# Substitutions at a nanobody interface with THAP4

The target is the peroxynitrite isomerase THAP4: MEPLQMSPVVEPLSWMLGTWLSDPPGAGTFPTLQPFQYLEEAHISHVGQPMLNFSFNSFHPDTRKPMHRECGFIRLKPDSNKVAFVSAQNTGIVEVEEGEVNGQELCIASHSISRISFAKGPHVEQITRKFRLNSEGKLEQTVSMATTTQPMSQHLHVTYRKVTP

The starting nanobody, numbered sequentially along the chain: EVQLQASGGGLVQAGGSLRLSCAASGSIFDDYEVAWYRQSPGKERELVAKSFGGVTSYADSVKGRFTISNDAAKNTVDLQMNSLKPEDTAVYYCNAIDMGGGRFPSPEDQVWGQGTQVTVSS

Modelled complex:
């Protein structure tokens, strides 16, 4: 698979490529919920098409039992900084977020959200995400979420270190 | 839906012991993260001890003095409190979070018991 040449279209997102491990564990918060921690492995790759592939896989920090999982694609509009983030989650949510990349920062917000008919509540109504490569070379992701019962608030924050091959 | 009932609080002299018990209306051992929290007047509720999958953890202020344990026969989560100090005075709450859904926990996955008062006199 490697090393296919990366499409020039997604070069503005090249800083996201790699296998990334949470360090320290990610932090989860939500109104009326006690804070929790999680481990996460993020895989972000390409196959030469004008998009990136991603998967995020979370685990309980103590038992290592699987938690959240999602995967999909990140697309960039040609000749533009406009980005679409397309995700399917193990919760039964499928969603598209759109936004912009500026330097080594990607900010996106939900454009559409669908869910399976038997998805457990609370139902997510809005999602925003920020990805940023910091000065130490670590990837950061911050997720904010609104549901049918709670207004938008920060839900998840994680810093990853890149896995050395 | 699981319901929780905490008991065992009371007044005790410094250096004494109490055992708190949290009875559950349904099975809580395989898929639930269980915890004890406490809240003193004017302060935020703080984690005291938790247990999931046989792994326990404790707040630094109670390590070596408190032990969380599960009693499968009684379907309870107990907190043994030894060497009690006046600073341990608080309302104690038990909590359970359903971790069996394969997702991040949400408010709908957790249940709280009623509080039980612990007062440690000097």
């Amino acid at each position: 698979m490697e090393p296919l040449q990366m499409s020039p279209v997604v070069e503005p997102l090249s800083w996201m490529l790699g296998t990334w491990l949470s360090d320290p564990p990610g932090a989860g918060t939500f109104p009326t919920l006690q804070p929790f921690q999680y481990l996460e492995e993020a895989h972000i790759s390409h196959v030469g098409q004008p998009m990136l592939n991603f998967s995020f896989n979370s685990f309980h920090p103590d038992t290592r039992k699987p938690m959240h999982r999602e995967c999909g694609f990140i697309r960039l509009k040609p000749d533009s900084n406009k980005v679409a983030f397309v995700s399917a989650q193990n919760t039964g949510i499928v969603e598209v977020e759109e936004g912009e990349v500026n330097g080594q920062e990607l900010c996106i917000a939900s454009h559409s959200i669908s869910r399976i008919s038997f998805a457990k509540g609370p139902h997510v109504e809005q999602i925003t995400r920020k990805f940023r490569l910091n000065s130490e070379g670590k990837l950061e992701q911050t997720v904010s979420m609104a549901t049918t019962t709670q207004p938008m608030s920060q839900h998840l924050h994680v810093t990853y270190r890149k896995v050395t091959p | 839906e699981v319901q929780l009932q905490a008991s065992g609080g009371g007044l005790v002299q410094a250096g004494g012991s109490l055992r708190l018990s949290c009875a559950a209306s349904g099975s809580i051992f395989d898929d639930y993260e269980v915890a004890w929290y406490r809240q003193s007047p004017g302060k935020e509720r703080e984690l005291v001890a938790k247990s999931f999958g046989g792994v326990t953890s404790y707040a630094d202020s109670v390590k070596g003095r408190f032990t969380i344990s599960n009693d499968a026969a009684k379907n309870t989560v107990d907190l043994q409190m030894n060497s009690l100090k006046p600073e341990d005075t608080a309302v104690y709450y038990c909590n359970a979070i359903d971790m069996g859904g394969g997702r991040f926990p949400s408010p709908e996955d957790q249940v709280w018991g009623q509080g039980t008062q612990v007062t440690v006199s000097s």

The structures and binding effects described here, however plausible, are computed rather than measured.

## 1. S57K, G101R and R103G

The binder's S57 in CDR2 and G101 in CDR3 have no steady partners. Its R103 lies against target T91 and the like-charged K120, and hydrogen-bonds to the G121 backbone. The S57K/G101R/R103G variant is predicted to bind better than the starting design, and becomes the parent.

K57 forms a salt bridge with target D62, and the G103 backbone hydrogen-bonds to target M67 and N90, while R101 now sits beside K120. The new charge pair and a more flexible backbone may both help, but their effects cannot be separated.

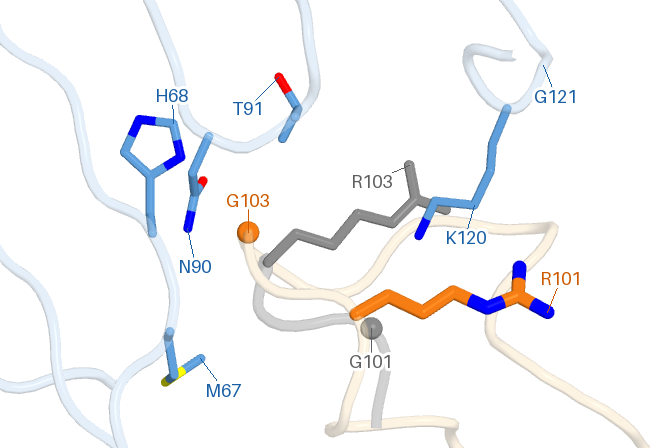
R103G and G101R near target M67, N90 and K120, with old side chains gray, new ones orange and target residues blue. Only one of the repeated predictions is pictured each time, with dashes for its possible hydrogen bonds; the discussion ignores those that don't recur across predictions.

## 2. P105R

P105 in CDR3 rests on target F36. Taken on its own, P105R appears to disfavor binding strongly in the prediction.

The arginine reaches target E40 and E70, but the pose shifts and binder G103 loses both backbone hydrogen bonds. The new salt bridges probably cannot repay the loss of a loop shape that proline supports. P105 stays.

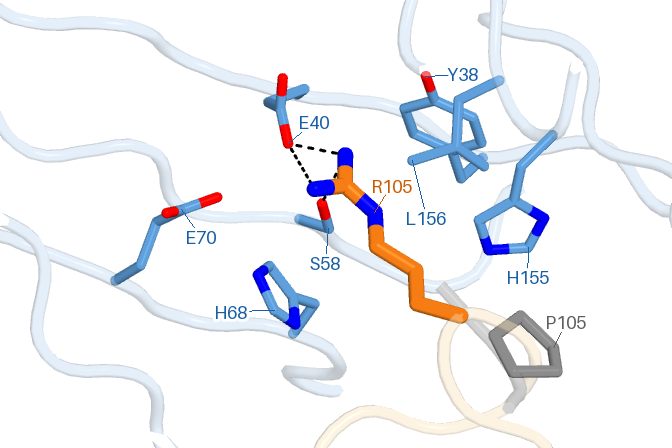
P105R near target E40, H68 and E70, with the old binder laid onto the new pose.

## 3. Q110H

Q110 in CDR3 grazes target T32, L33 and Q34. Against the parent, the predicted binding outcome for Q110H is a loss.

Histidine finds no steady partner, and binder Y37, M99 and P107 lose contacts too. The flexible glutamine may help seat this edge of the interface, and it is retained.

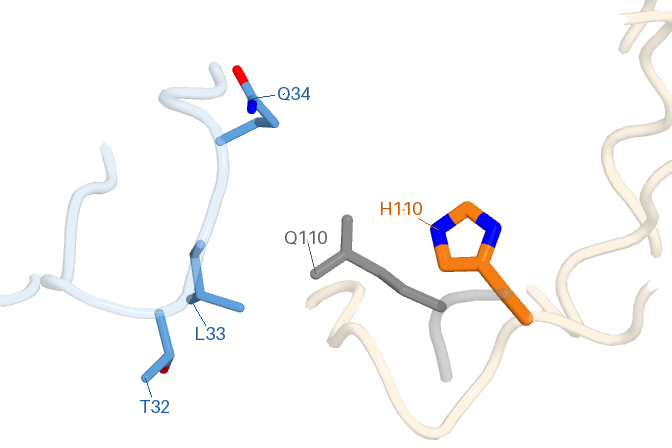
Q110H beside target T32, L33 and Q34.

## 4. V55S, P105V and P107Y

V55 in CDR2 touches target D62 and T63. In CDR3, P105 meets target F36, and P107 meets L33 and P122. The V55S/P105V/P107Y variant is predicted to bind far less avidly than the parent, and is dropped.

It cannot be placed reliably on the target, so there are no new contacts to read. Removing two prolines may loosen CDR3, although V55S could also contribute.

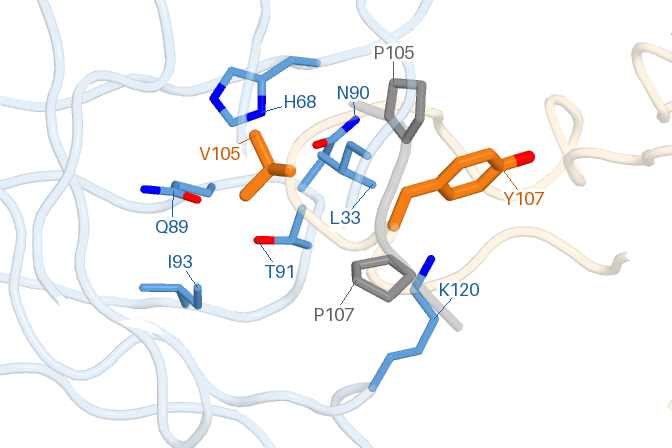
P107Y and P105V laid onto the parent's pose, near target L33, H68, T91 and K120.

## 5. F104S

F104 in CDR3 sits among the target's strand residues F36, Y38, S58, M67, H68 and L156. Compared with the parent, F104S is predicted to reduce affinity sharply.

No dependable binding arrangement emerges. A small polar serine would presumably leave this largely hydrophobic pocket unfilled, which suggests that F104 is an anchor. It stays.

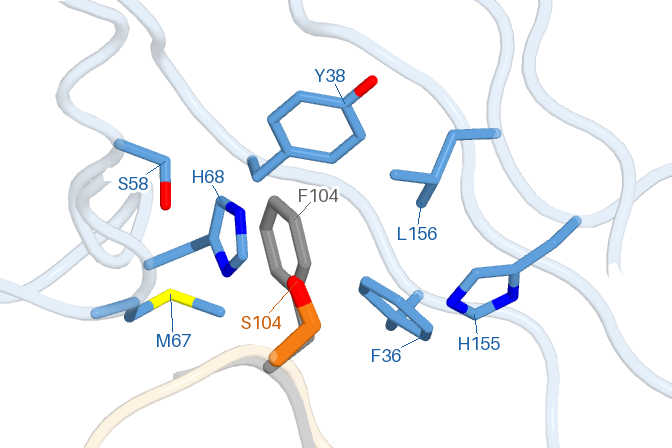
F104S among target F36, Y38, M67, H68 and L156.

## 6. I97L, F104Y and P105R

Within CDR3, I97 has no steady target contact, F104 fills the pocket and P105 leans on target F36. The predicted effect of I97L, F104Y and P105R together is weaker binding, so the parent stands.

Y104 occupies the pocket and hydrogen-bonds to target S58, R105 pairs with target E70, and L97 brushes target L33. As with P105R alone, the pose shifts and the G103 hydrogen bonds disappear. That makes arginine a suspect and leaves tyrosine's own effect unresolved.

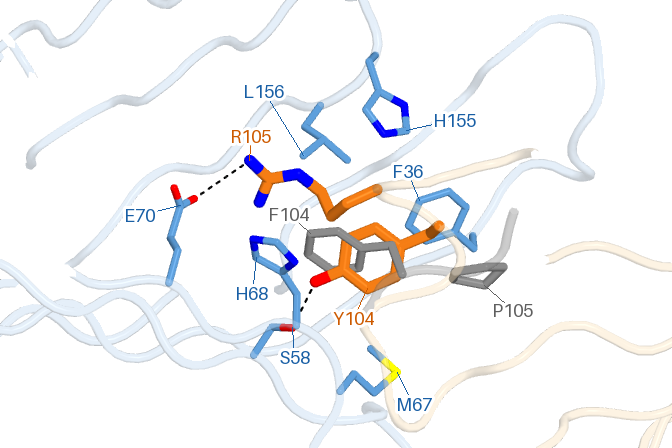
F104Y and P105R near target F36, S58, H68 and E70.

## 7. G53F, F104S and S106N

G53 in CDR2 lightly touches target T63 and K65. In CDR3, F104 holds the pocket and S106 skims target L33 and K120. The G53F/F104S/S106N variant is expected to bind far worse than the parent, and is set aside.

Its placement is uncertain. Losing the F104 ring could account for that by itself, so we learn little about the other substitutions.

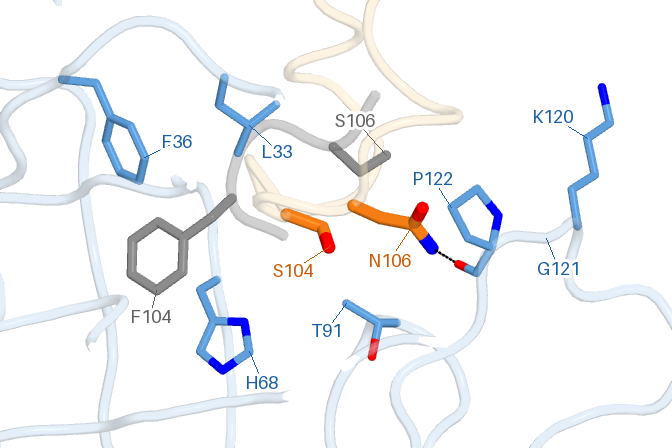
F104S and S106N near target L33, F36, H68 and K120.

## 8. P107L

P107 in CDR3 lies against target L33 and P122. On its own, P107L appears to disfavor modelled binding heavily.

Leucine makes only glancing contact there, and the salt bridge from binder D109 to target K120 goes, along with contacts from binder M99 and W112. Proline's constrained backbone probably organizes the surrounding loop, and the parent keeps it.

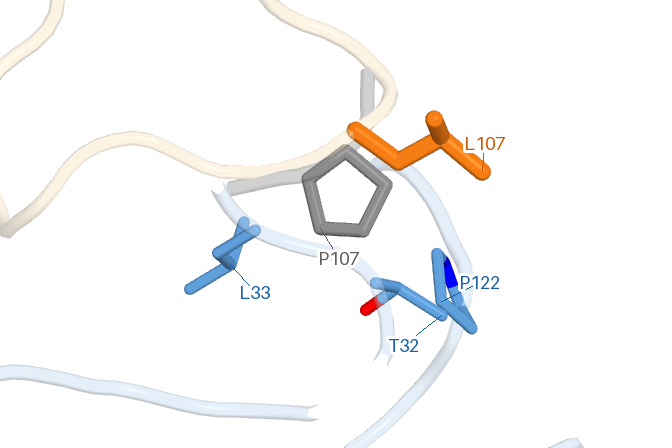
P107L beside target T32, L33 and P122.

## 9. G102N

G102 in CDR3 just reaches target M67 and N90. Relative to the parent, the computed binding outcome for G102N is a wash.

Asparagine only brushes target N90, T91 and K120. There seems to be room for a side chain but little for it to grip, and the parent is unchanged.

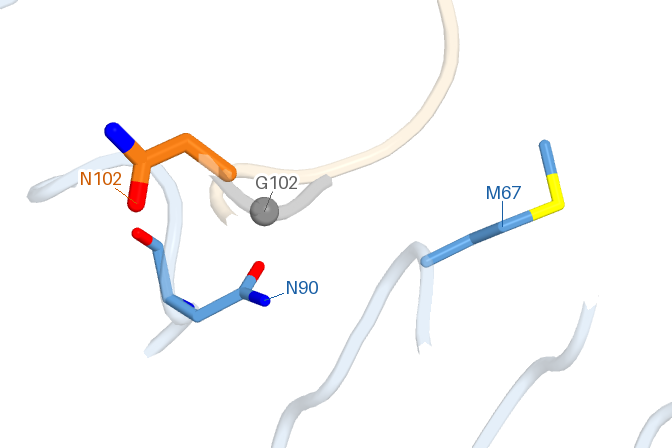
G102N beside target M67 and N90.

## 10. S106T

S106 in CDR3 has marginal contact with target L33 and K120. The S106T variant is predicted to bind more avidly than the parent, and replaces it.

T106 settles against target P122. Binder P105 picks up target L33, P107 moves from L33 and P122 to F30, and W112 lets go of target Q34. Threonine's extra methyl and β-branching may improve the fit to these nonpolar loop residues.

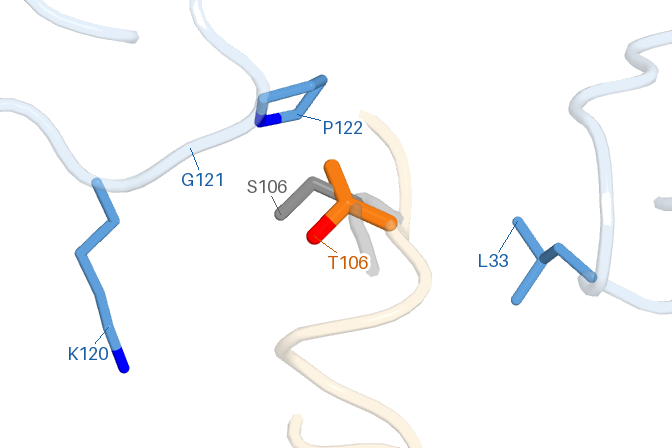
S106T near target L33, K120, G121 and P122.

## 11. G53L

G53 in CDR2 offers no side chain to target T63 and K65, which it only grazes. Compared with the parent, G53L is predicted to enhance affinity, and it is carried forward.

Leucine contacts both, probably covering the threonine methyl and the aliphatic stem of the lysine. Binder W112 regains target Q34. These gains seem to outweigh a lost hydrogen bond from G103 to target N90 and the approach of binder E33 to the like-charged target D62.

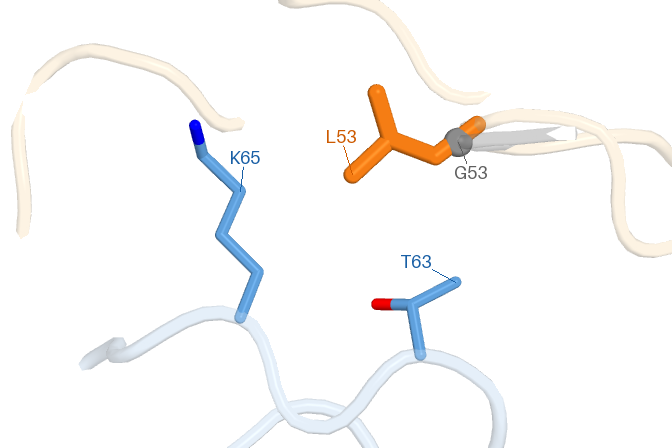
G53L beside target T63 and K65.

## 12. F104L

The binder's F104 still occupies the pocket on the target's strands. The expected effect of F104L is that binding gets weaker.

Leucine reaches the same target residues except S58, while binder T106 loses target P122 and E108 loses its hydrogen bond to target G121. Hydrophobicity alone seems insufficient; the larger, flat ring probably fits better, and it remains.

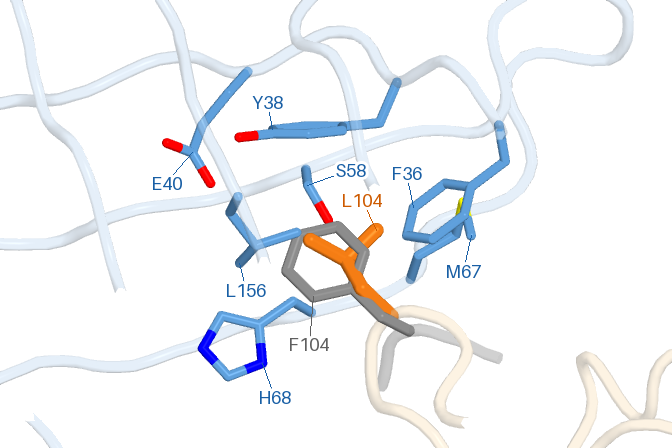
F104L among target F36, Y38, S58, H68 and L156.

## 13. F52N, M99W and G103M

F52 in CDR2 covers target H60, T63 and K65. In CDR3, M99 touches target M67, and G103 pairs with that residue's backbone. The F52N/M99W/G103M variant is predicted to bind much worse than the parent, and is discarded.

N52 hydrogen-bonds to target H60 but gives up K65, and W99 spreads over target F36, H60 and M67. M103 touches target T91 and loses the backbone pairing. Losing that pairing or the F52 ring may outweigh the added contacts, though neither change is isolated.

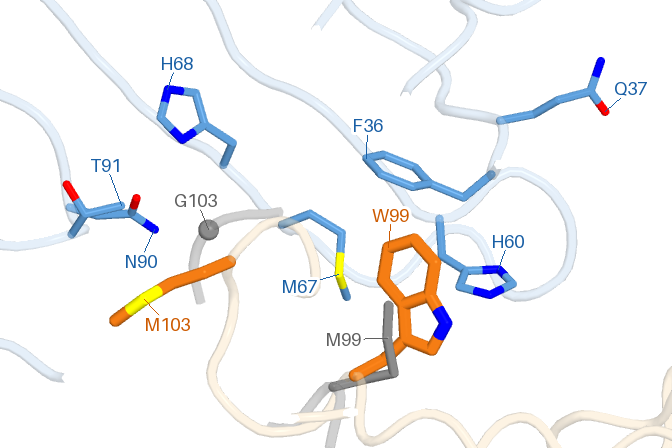
M99W and G103M near target F36, H60, M67 and T91.

## 14. G102L

G102 in CDR3 remains at the fringe of target M67 and N90. The G102L variant is expected to bind about as well as the parent, and is not adopted.

Leucine rests on target N90 and binder Q110 gains a hydrogen bond to the target's Q34 backbone, but G103 loses its bond to target M67. These changes may simply cancel.

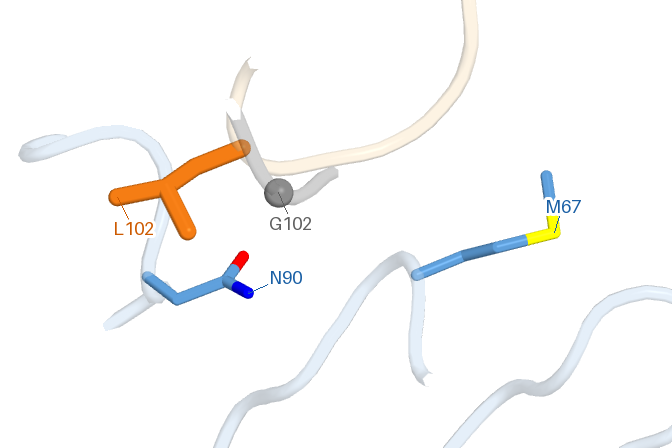
G102L beside target M67 and N90.

## 15. F104I, P107W and E108N

In CDR3, F104 fills the pocket, P107 touches target F30, and E108 lies along target K120 while hydrogen-bonding to the G121 backbone. Taken together, F104I, P107W and E108N appear to disfavor predicted binding severely, and the parent stands.

No trustworthy pose is available to explain this. Earlier single substitutions at 104 and 107 were costly, so disturbing both is a plausible cause.

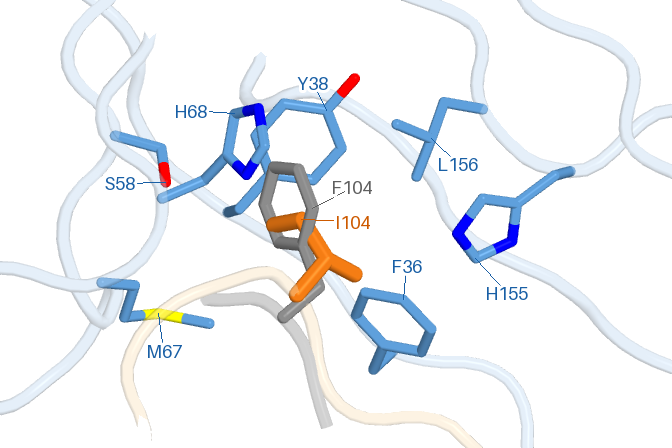
F104I among target F36, Y38, M67, H68 and L156.

## What this target wants from a binder

The best design carries S57K, G101R, R103G, S106T and G53L, and is predicted to bind far better than the start, with a confidently modelled interface.

Its sequence: EVQLQASGGGLVQAGGSLRLSCAASGSIFDDYEVAWYRQSPGKERELVAKSFLGVTKYADSVKGRFTISNDAAKNTVDLQMNSLKPEDTAVYYCNAIDMGRGGFPTPEDQVWGQGTQVTVSS

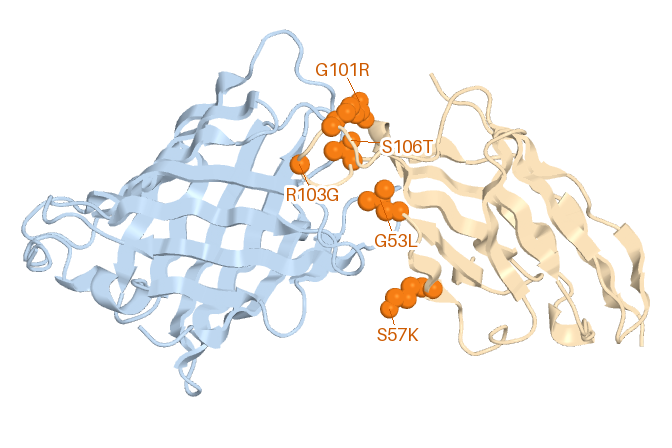
The final complex, with the target pale blue, the binder pale orange and side chains that differ from the start as orange spheres.

The predictions favor phenylalanine at binder position 104, filling the pocket on the target's strands. Around it, they favor glycine at 103 for backbone pairing with target M67, prolines at 105 and 107, threonine at 106 against target P122, and glutamine at 110. Position 102 accepts asparagine or leucine without benefit.

In CDR2, they favor hydrophobic F52 and L53 against target T63 and K65, and a positive K57 opposite target D62. The evidence for binder positions 52, 57 and 103 comes only from combined substitutions.

They disfavor shrinking the 104 side chain, replacing either proline, and reaching for target E40 and E70 at the expense of the pose.